Interviewer: The binder covers a patch of helices, strands and loops on a Roadblock/LAMTOR2 domain-containing protein from Bacteroidota.

The target is: MCIIIFVIKTKTMLDKFFEMKGVIAAGVFSPTDGSLLMFKGDMDRKKAADVAKMCYRNTKLFAKQAEKLQEITEMTWTPLKGWAFSAGDYSICIIDQFGVFVKTAQSNFDDIFIAMRMISEYKFDIKLLSKR

The starting minibinder, 63 residues long, is: MDELLRRGKAVLILEPKSVDGESMGDVYFYQDPNSDEEPRIYFEGKDYTIDEFVKLWKERRRQ

Modelled complex:
Amino acid sequence: MCIIIFVIKTKTMLDKFFEMKGVIAAGVFSPTDGSLLMFKGDMDRKKAADVAKMCYRNTKLFAKQAEKLQEITEMTWTPLKGWAFSAGDYSICIIDQFGVFVKTAQSNFDDIFIAMRMISEYKFDIKLLSKR
Amino acid sequence: MDELLRRGKAVLILEPKSVDGESMGDVYFYQDPNSDEEPRIYFEGKDYTIDEFVKLWKERRRQ
């Protein structure tokens, strides 16, 4: 029962990412090992799984950078809220266990981060999504 | 932020907080993965080194 509800909510959240301009793929990966849990978009499934593993490793690396900032300042910088990396024509944006693959030139990254952060914090109105 | 990403930089989203729990809001922490440049913090339209950002934070606490 809970697995089915989780899958439905996660699929609806992925659909919402595609409303943003420039998004060509979106996915959810395991926070424990980086396994691709769900994926949608114009990308080969095996390639998407490899990208998910890379994103998982990068998230752990970047979380350690936030810990380092905490050690050298009198401020709290953890937890890492998200990250982005641009590889020429394409960029990857990660918030929590959600990721989007976007066309760099067509995207507004501030809007992408705002939308992804709201979805990750579960403040999104599930009733609006479930009306579909 | 768009300019930083188009130049191939990695950007982290952080929310620095004082020991009292008072938030500075979201900041973008970035470093060029292909450069020896020191990391920067983008906040309120301006770039800071880590030391400069900590000084800004301490100055605002004193208001």

How do they meet?

Designer: The binder's first strand pairs with the target's strand from Lys81 to Ala84. Its first helix lies against target Phe109, and its second covers target Leu69 to Trp77. Every structure and binding effect here is a computational prediction, not a measurement.

Interviewer: Does P16Y make the binder stick better?

Designer: No, predicted binding is worse. Binder Pro16 sits in a loop against target Trp77, and with tyrosine the mutant has no reliable placement. The loop may need proline's rigidity or compactness.

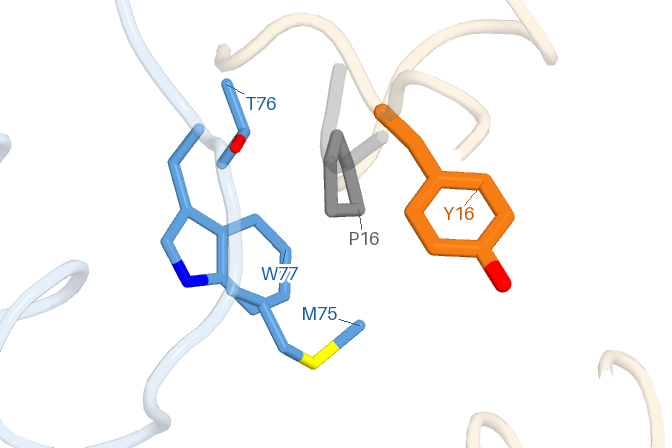
P16Y near target Met75, Thr76 and Trp77, with the old side chain gray, the new one orange and target residues blue. Throughout, dashed lines are the polar contacts of just the one model drawn; the text counts only contacts that most of the models share.

Interviewer: Does V19I reduce affinity?

Designer: No, predicted affinity stays about level. In the binder's loop, Val19 grazes target Glu74 and isoleucine rests against it, but extra hydrocarbon beside an acid probably offers little. We keep the starting design as the incumbent, our best so far.

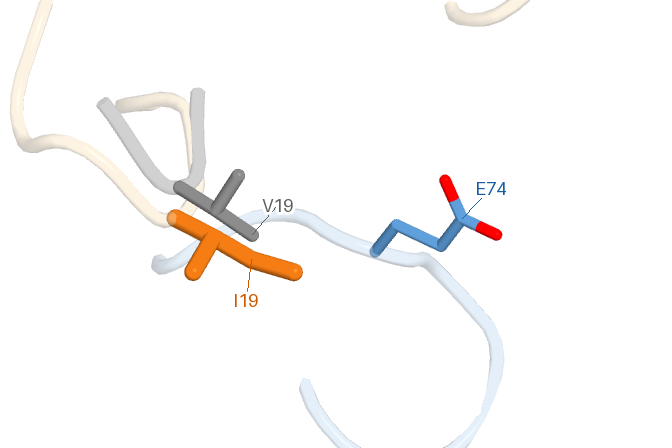
V19I beside target Glu74.

Interviewer: Does D26N give the target a stronger partner?

Designer: No, an equivalent one in the model. Binder Asp26, in a loop, forms salt bridges with target Lys81 and Arg117, whereas neutral asparagine only brushes them. Those bridges seem dispensable here.

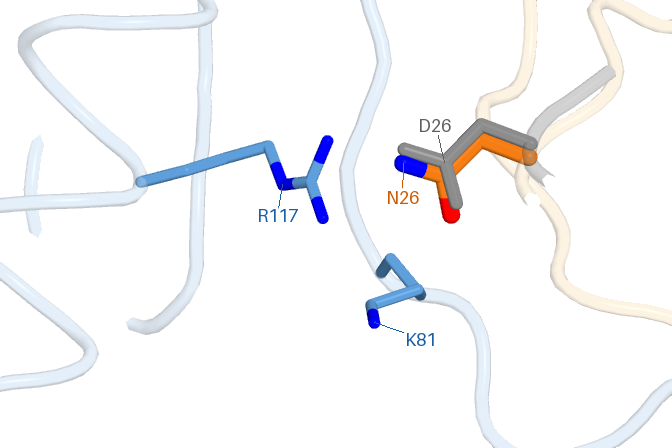
D26N with target Lys81 and Arg117.

Interviewer: What do E15Q and K17E together do to affinity?

Designer: They are predicted to reduce it. In the binder's loop, Glu15 makes a salt bridge with target Lys81, and Lys17 hydrogen-bonds to target Thr76, backbone to backbone. With one charge removed and the other reversed, the pose becomes uncertain. I can't blame either substitution alone.

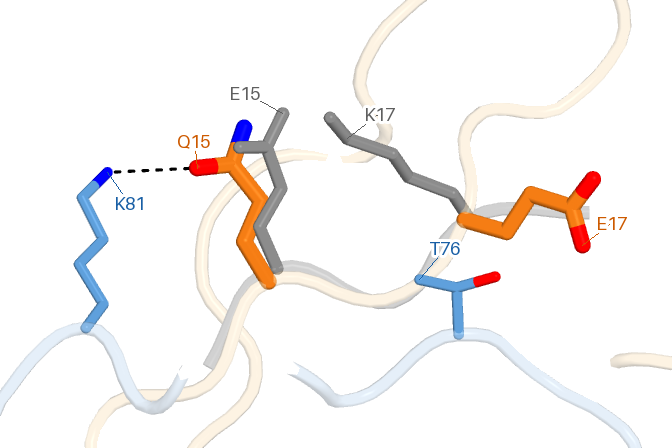
E15Q and K17E with target Thr76 and Lys81.

Interviewer: How would binding shift with L12M?

Designer: It is not expected to shift much. Leu12, on the binder's first strand, nestles against target Phe62, Leu80 and Trp83. Methionine keeps the first two and trades Trp83 for Gln65, so another hydrophobic side chain apparently serves.

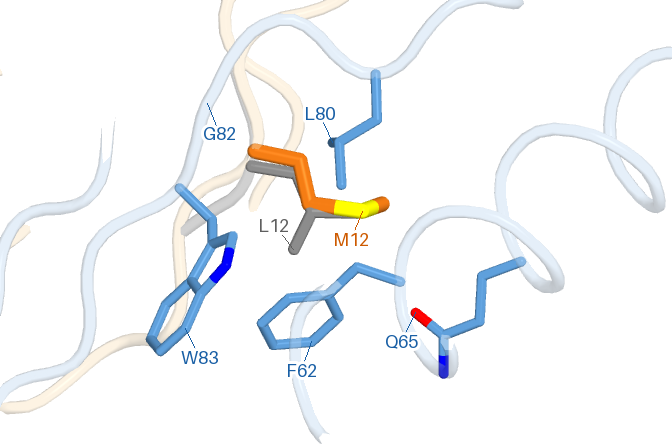
L12M among target Phe62, Gln65, Leu80, Gly82 and Trp83.

Interviewer: Does V19G damage the interface?

Designer: No, predicted binding holds. Glycine gives up valine's faint touch on target Glu74, and binder Tyr28 loses its hydrogen bond to target Asp110. With both larger and smaller residues tolerated, position 19 looks peripheral.

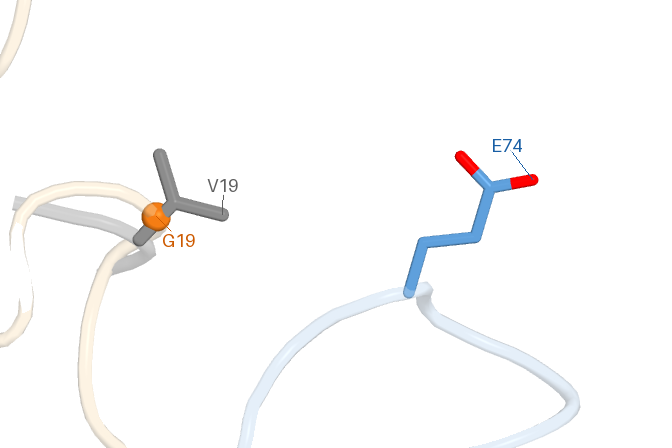
V19G near target Glu74.

Interviewer: Does K17L make it stick better?

Designer: No, the prediction is worse, and the mutant settles into no dependable pose. Binder Lys17 holds target Thr76 through its backbone, which leucine could also do, so the contacts don't explain this.

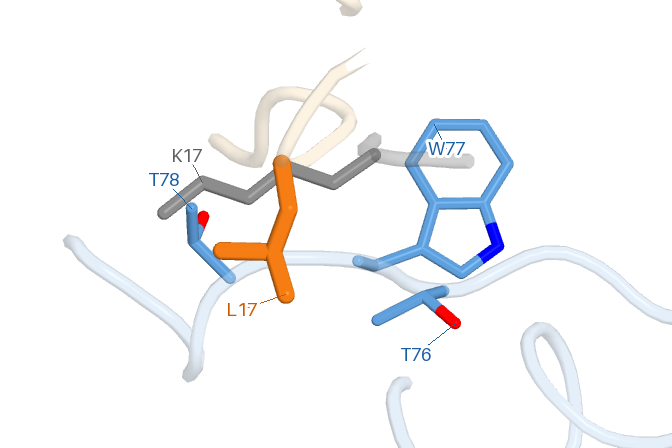
K17L near target Thr76, Trp77 and Thr78.

Interviewer: Do P16L and K17I reduce affinity?

Designer: Yes, in the model they do. Binder Leu16 adds target Met75 to the Trp77 contact, Ile17 keeps the backbone bond and packs against target Thr76 and Thr78, and binder Glu15 also engages Thr78. But binder Ile41 leaves target Trp77, Ile50 leaves target Leu69, and the Tyr28 bond goes. The loop may gain contact at the expense of packing elsewhere.

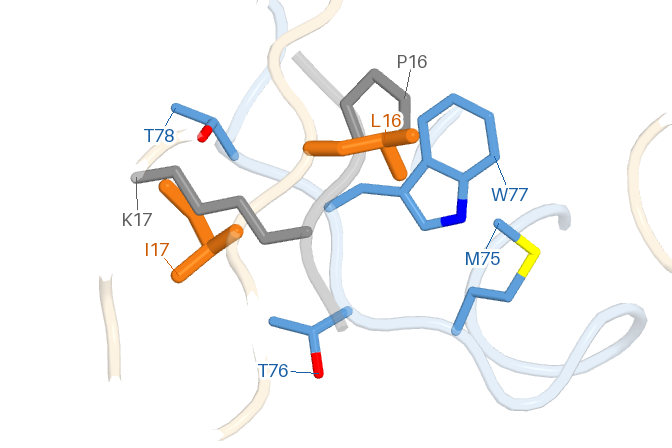
P16L and K17I along target Met75, Thr76, Trp77 and Thr78.

Interviewer: Do D2N and D26E give the target a stronger partner?

Designer: Yes, a stronger one by prediction, and this mutant becomes the incumbent. In the binder's first helix, Asn2 keeps aspartate's hydrogen bond to the backbone of target Phe109, though not its packing there. The longer Glu26 keeps both salt bridges and also lies against target Lys81. Binder Met1 gains target Phe109 and Leu5 gains target Phe85, while the Tyr28 bond is lost. Shedding a charge near target Asp110 could help, but the credit belongs to the pair.

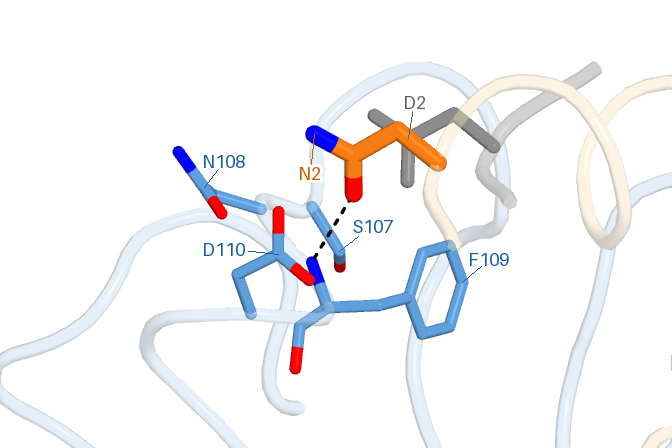
D2N with target Ser107, Asn108, Phe109 and Asp110.

Interviewer: What does Q31F do to affinity?

Designer: It raises predicted affinity, so we carry it forward. On the binder's second strand, Gln31 skims target Gln65, while phenylalanine skims target Phe62. An aromatic ring plausibly suits that hydrophobic neighbor, but so light a contact hardly explains the gain.

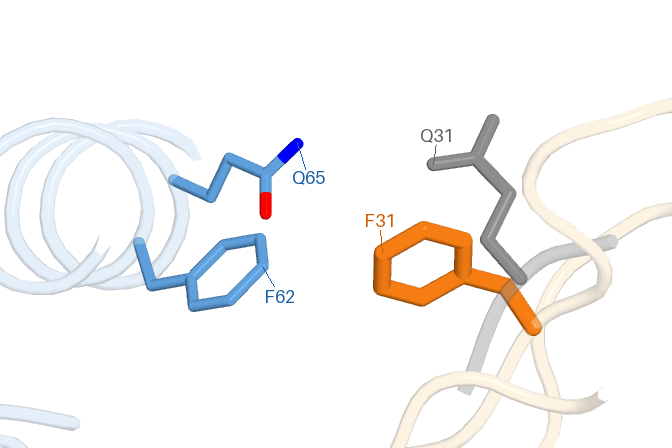
Q31F near target Phe62 and Gln65.

Interviewer: How would binding shift with N2I?

Designer: It is expected to weaken. Isoleucine rests on target Phe109 but cannot make asparagine's hydrogen bond to that backbone. Binder Arg6 also loses its bonds to the backbone of target Thr104 and Ser107. Binder Ile13 reaches target Arg117, which apparently doesn't compensate.

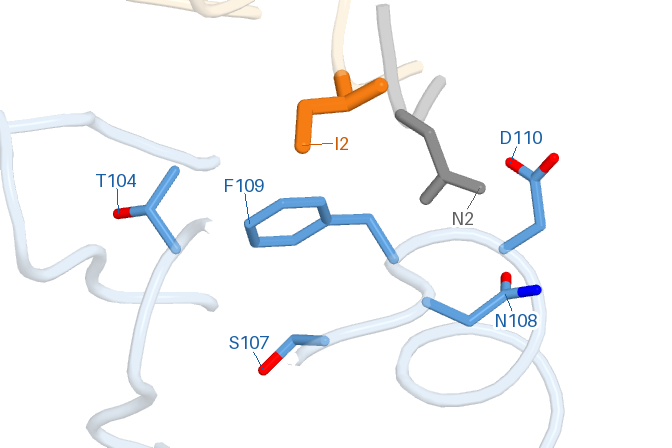
N2I with target Thr104, Ser107, Asn108, Phe109 and Asp110.

Interviewer: Does F31H damage the interface?

Designer: No, modelled binding holds. Histidine lightly touches target Phe62, as phenylalanine does, and Gln65 too. A more polar ring seems acceptable, though the incumbent keeps Phe31.

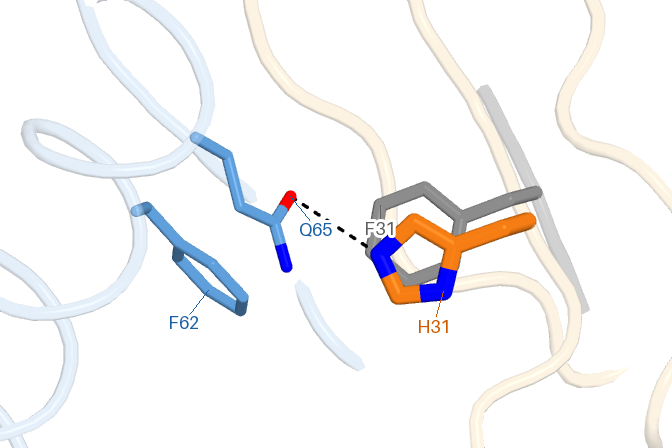
F31H near target Phe62 and Gln65.

Interviewer: Do N2I and F31I together make it stick better?

Designer: No, predicted binding is far worse. Binder Ile2 lacks the Phe109 bond and only grazes target Asn108 and Asp110, while Ile31 makes no lasting contact. Binder Met1 leaves Phe109 and Arg6 releases target Ser107, although binder Lys9 gains a backbone bond to target Ser86. The drop exceeds that of N2I alone, suggesting the ring at 31 matters, at least in this combination.

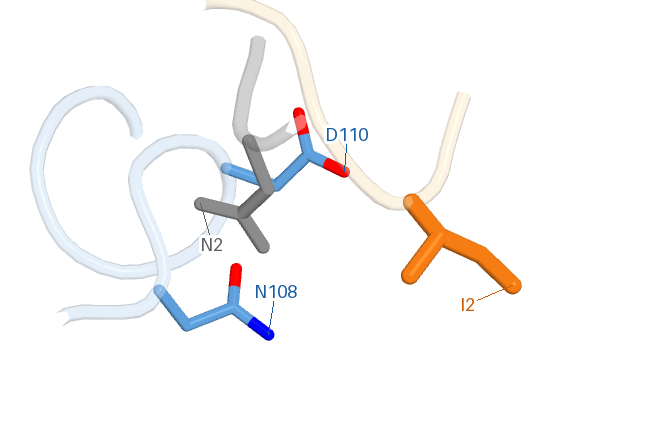
N2I near target Asn108 and Asp110, with the old binder laid onto the new pose.

Interviewer: Does I13H reduce affinity?

Designer: No, the prediction is about unchanged. On the binder's first strand, histidine keeps isoleucine's backbone bonds to target Lys81 and Gly82 and its packing against those two and Phe113. Elsewhere, gains such as binder Phe31 settling on target Phe62 accompany the loss of binder Arg6's bond to Thr104 and Glu26's bridge to Lys81. The preserved strand pairing probably matters most.

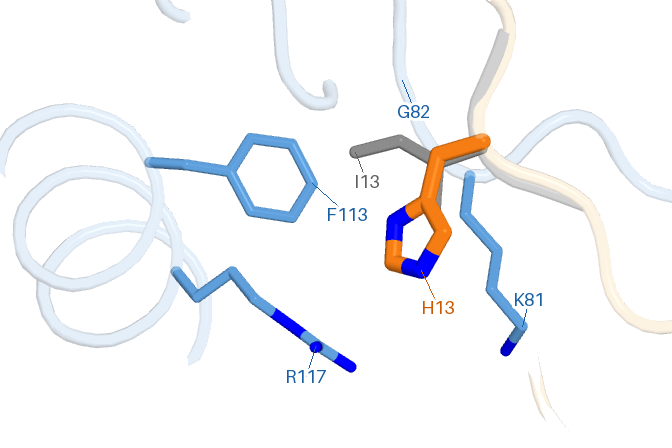
I13H with target Lys81, Gly82, Phe113 and Arg117.

Interviewer: Does K17M give the target a stronger partner?

Designer: No, an equivalent one as modelled. Methionine keeps the backbone bond to target Thr76, so lysine's charge seems unnecessary. Both side chains are unbranched, unlike leucine, which may matter, though leucine's result comes from an earlier incumbent.

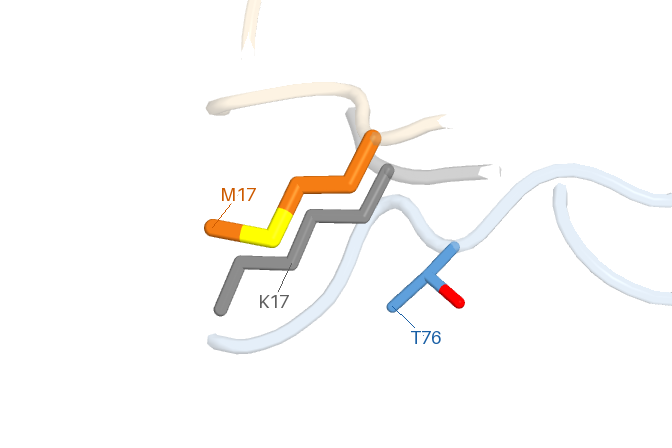
K17M beside target Thr76.

Interviewer: What does M1N do to affinity?

Designer: It reduces predicted affinity. Met1, at the binder's tip, lies on target Phe109 and Phe113. Short, polar asparagine abandons both and merely brushes target Asp110. Uncovering those rings is the likely cost, despite a new backbone bond from binder Lys9 to target Ser86.

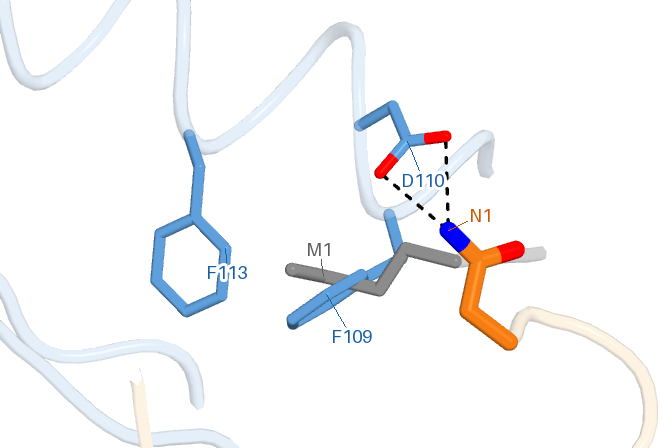
M1N with target Phe109, Asp110 and Phe113.

Interviewer: How would binding shift with E15L and E26L?

Designer: It is predicted to weaken. The binder loses both glutamates' salt bridges to target Lys81, and Glu26's to Arg117. Leu26 still rests on Lys81, while Leu15 only skims the target nearby. Since D26N is tolerated, this basic patch may need just one acidic partner, though these substitutions aren't separated.

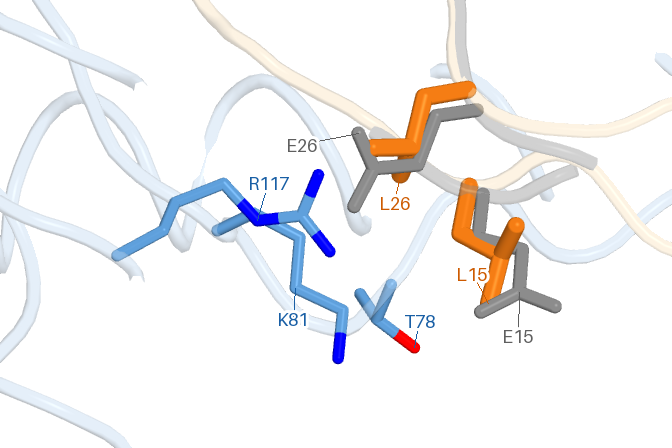
E15L and E26L with target Thr78, Lys81 and Arg117.

Interviewer: Does N2R damage the interface?

Designer: Yes, predicted binding suffers. Arginine packs against target Phe109, but its hydrogen bond goes to the backbone of target Ser107 instead, and binder Arg6 loses target Thr104. As with isoleucine, touching Phe109 seems a poor replacement for bonding to its backbone.

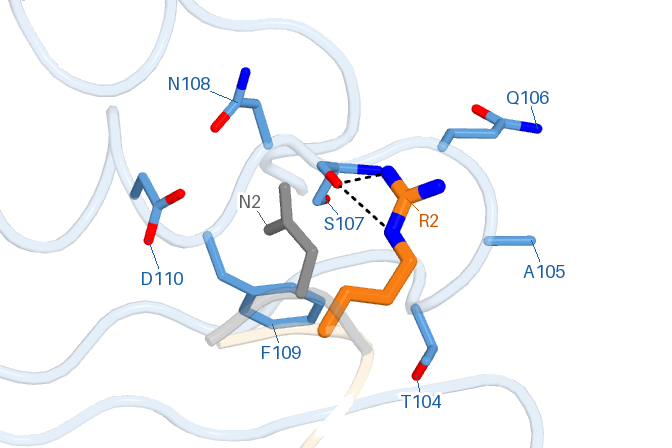
N2R with the target stretch from Thr104 to Asp110.

Interviewer: Does W57F make it stick better?

Designer: Yes, predicted binding improves, making this mutant the incumbent. On the binder's second helix, both rings rest on target Met75. Binder Arg6 gains packing on target Thr104, while Glu15 loses packing on target Lys81 but keeps the salt bridge. The smaller ring may seat more easily, though the contacts give no clear reason.

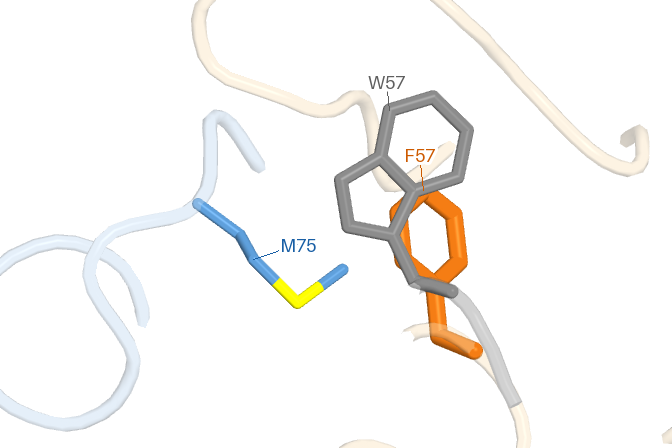
W57F against target Met75.

Interviewer: Which design comes out best overall?

Designer: The one carrying D2N, D26E, Q31F and W57F. Its predicted binding is far better than the starting design's, with a confidently modelled interface.

Its sequence is: MNELLRRGKAVLILEPKSVDGESMGEVYFYFDPNSDEEPRIYFEGKDYTIDEFVKLFKERRRQ

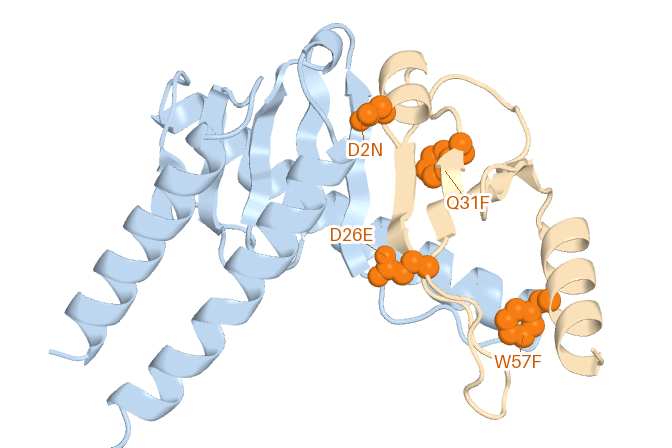
The final complex, with the target pale blue, the binder pale orange and side chains that differ from the start as orange spheres.

Interviewer: What does this target want from a binder?

Designer: The predictions favor a strand whose positions 11 and 13 pair with the target's backbone, with leucine or methionine at 12 against target Phe62 and Leu80. They favor hydrophobic cover for target Phe109 and Phe113 from binder Met1 and Leu5, and a short polar residue at 2 bonding to the Phe109 backbone, with binder Arg6 holding the target backbone nearby.

In the binder's loop, they favor Pro16 against target Trp77, lysine or methionine at 17, and an acid facing target Lys81. They also favor a ring at 31 near target Phe62 and phenylalanine at 57 on target Met75. Binder Leu14, Phe29, Ile41, Ile50 and Phe53, never varied, cover target Trp77 and Leu69 between them, while position 19 is permissive.

The predictions argue against asparagine at 1, isoleucine or arginine at 2, tyrosine at 16, leucine at 17, and replacing both acids at 15 and 26 with leucine.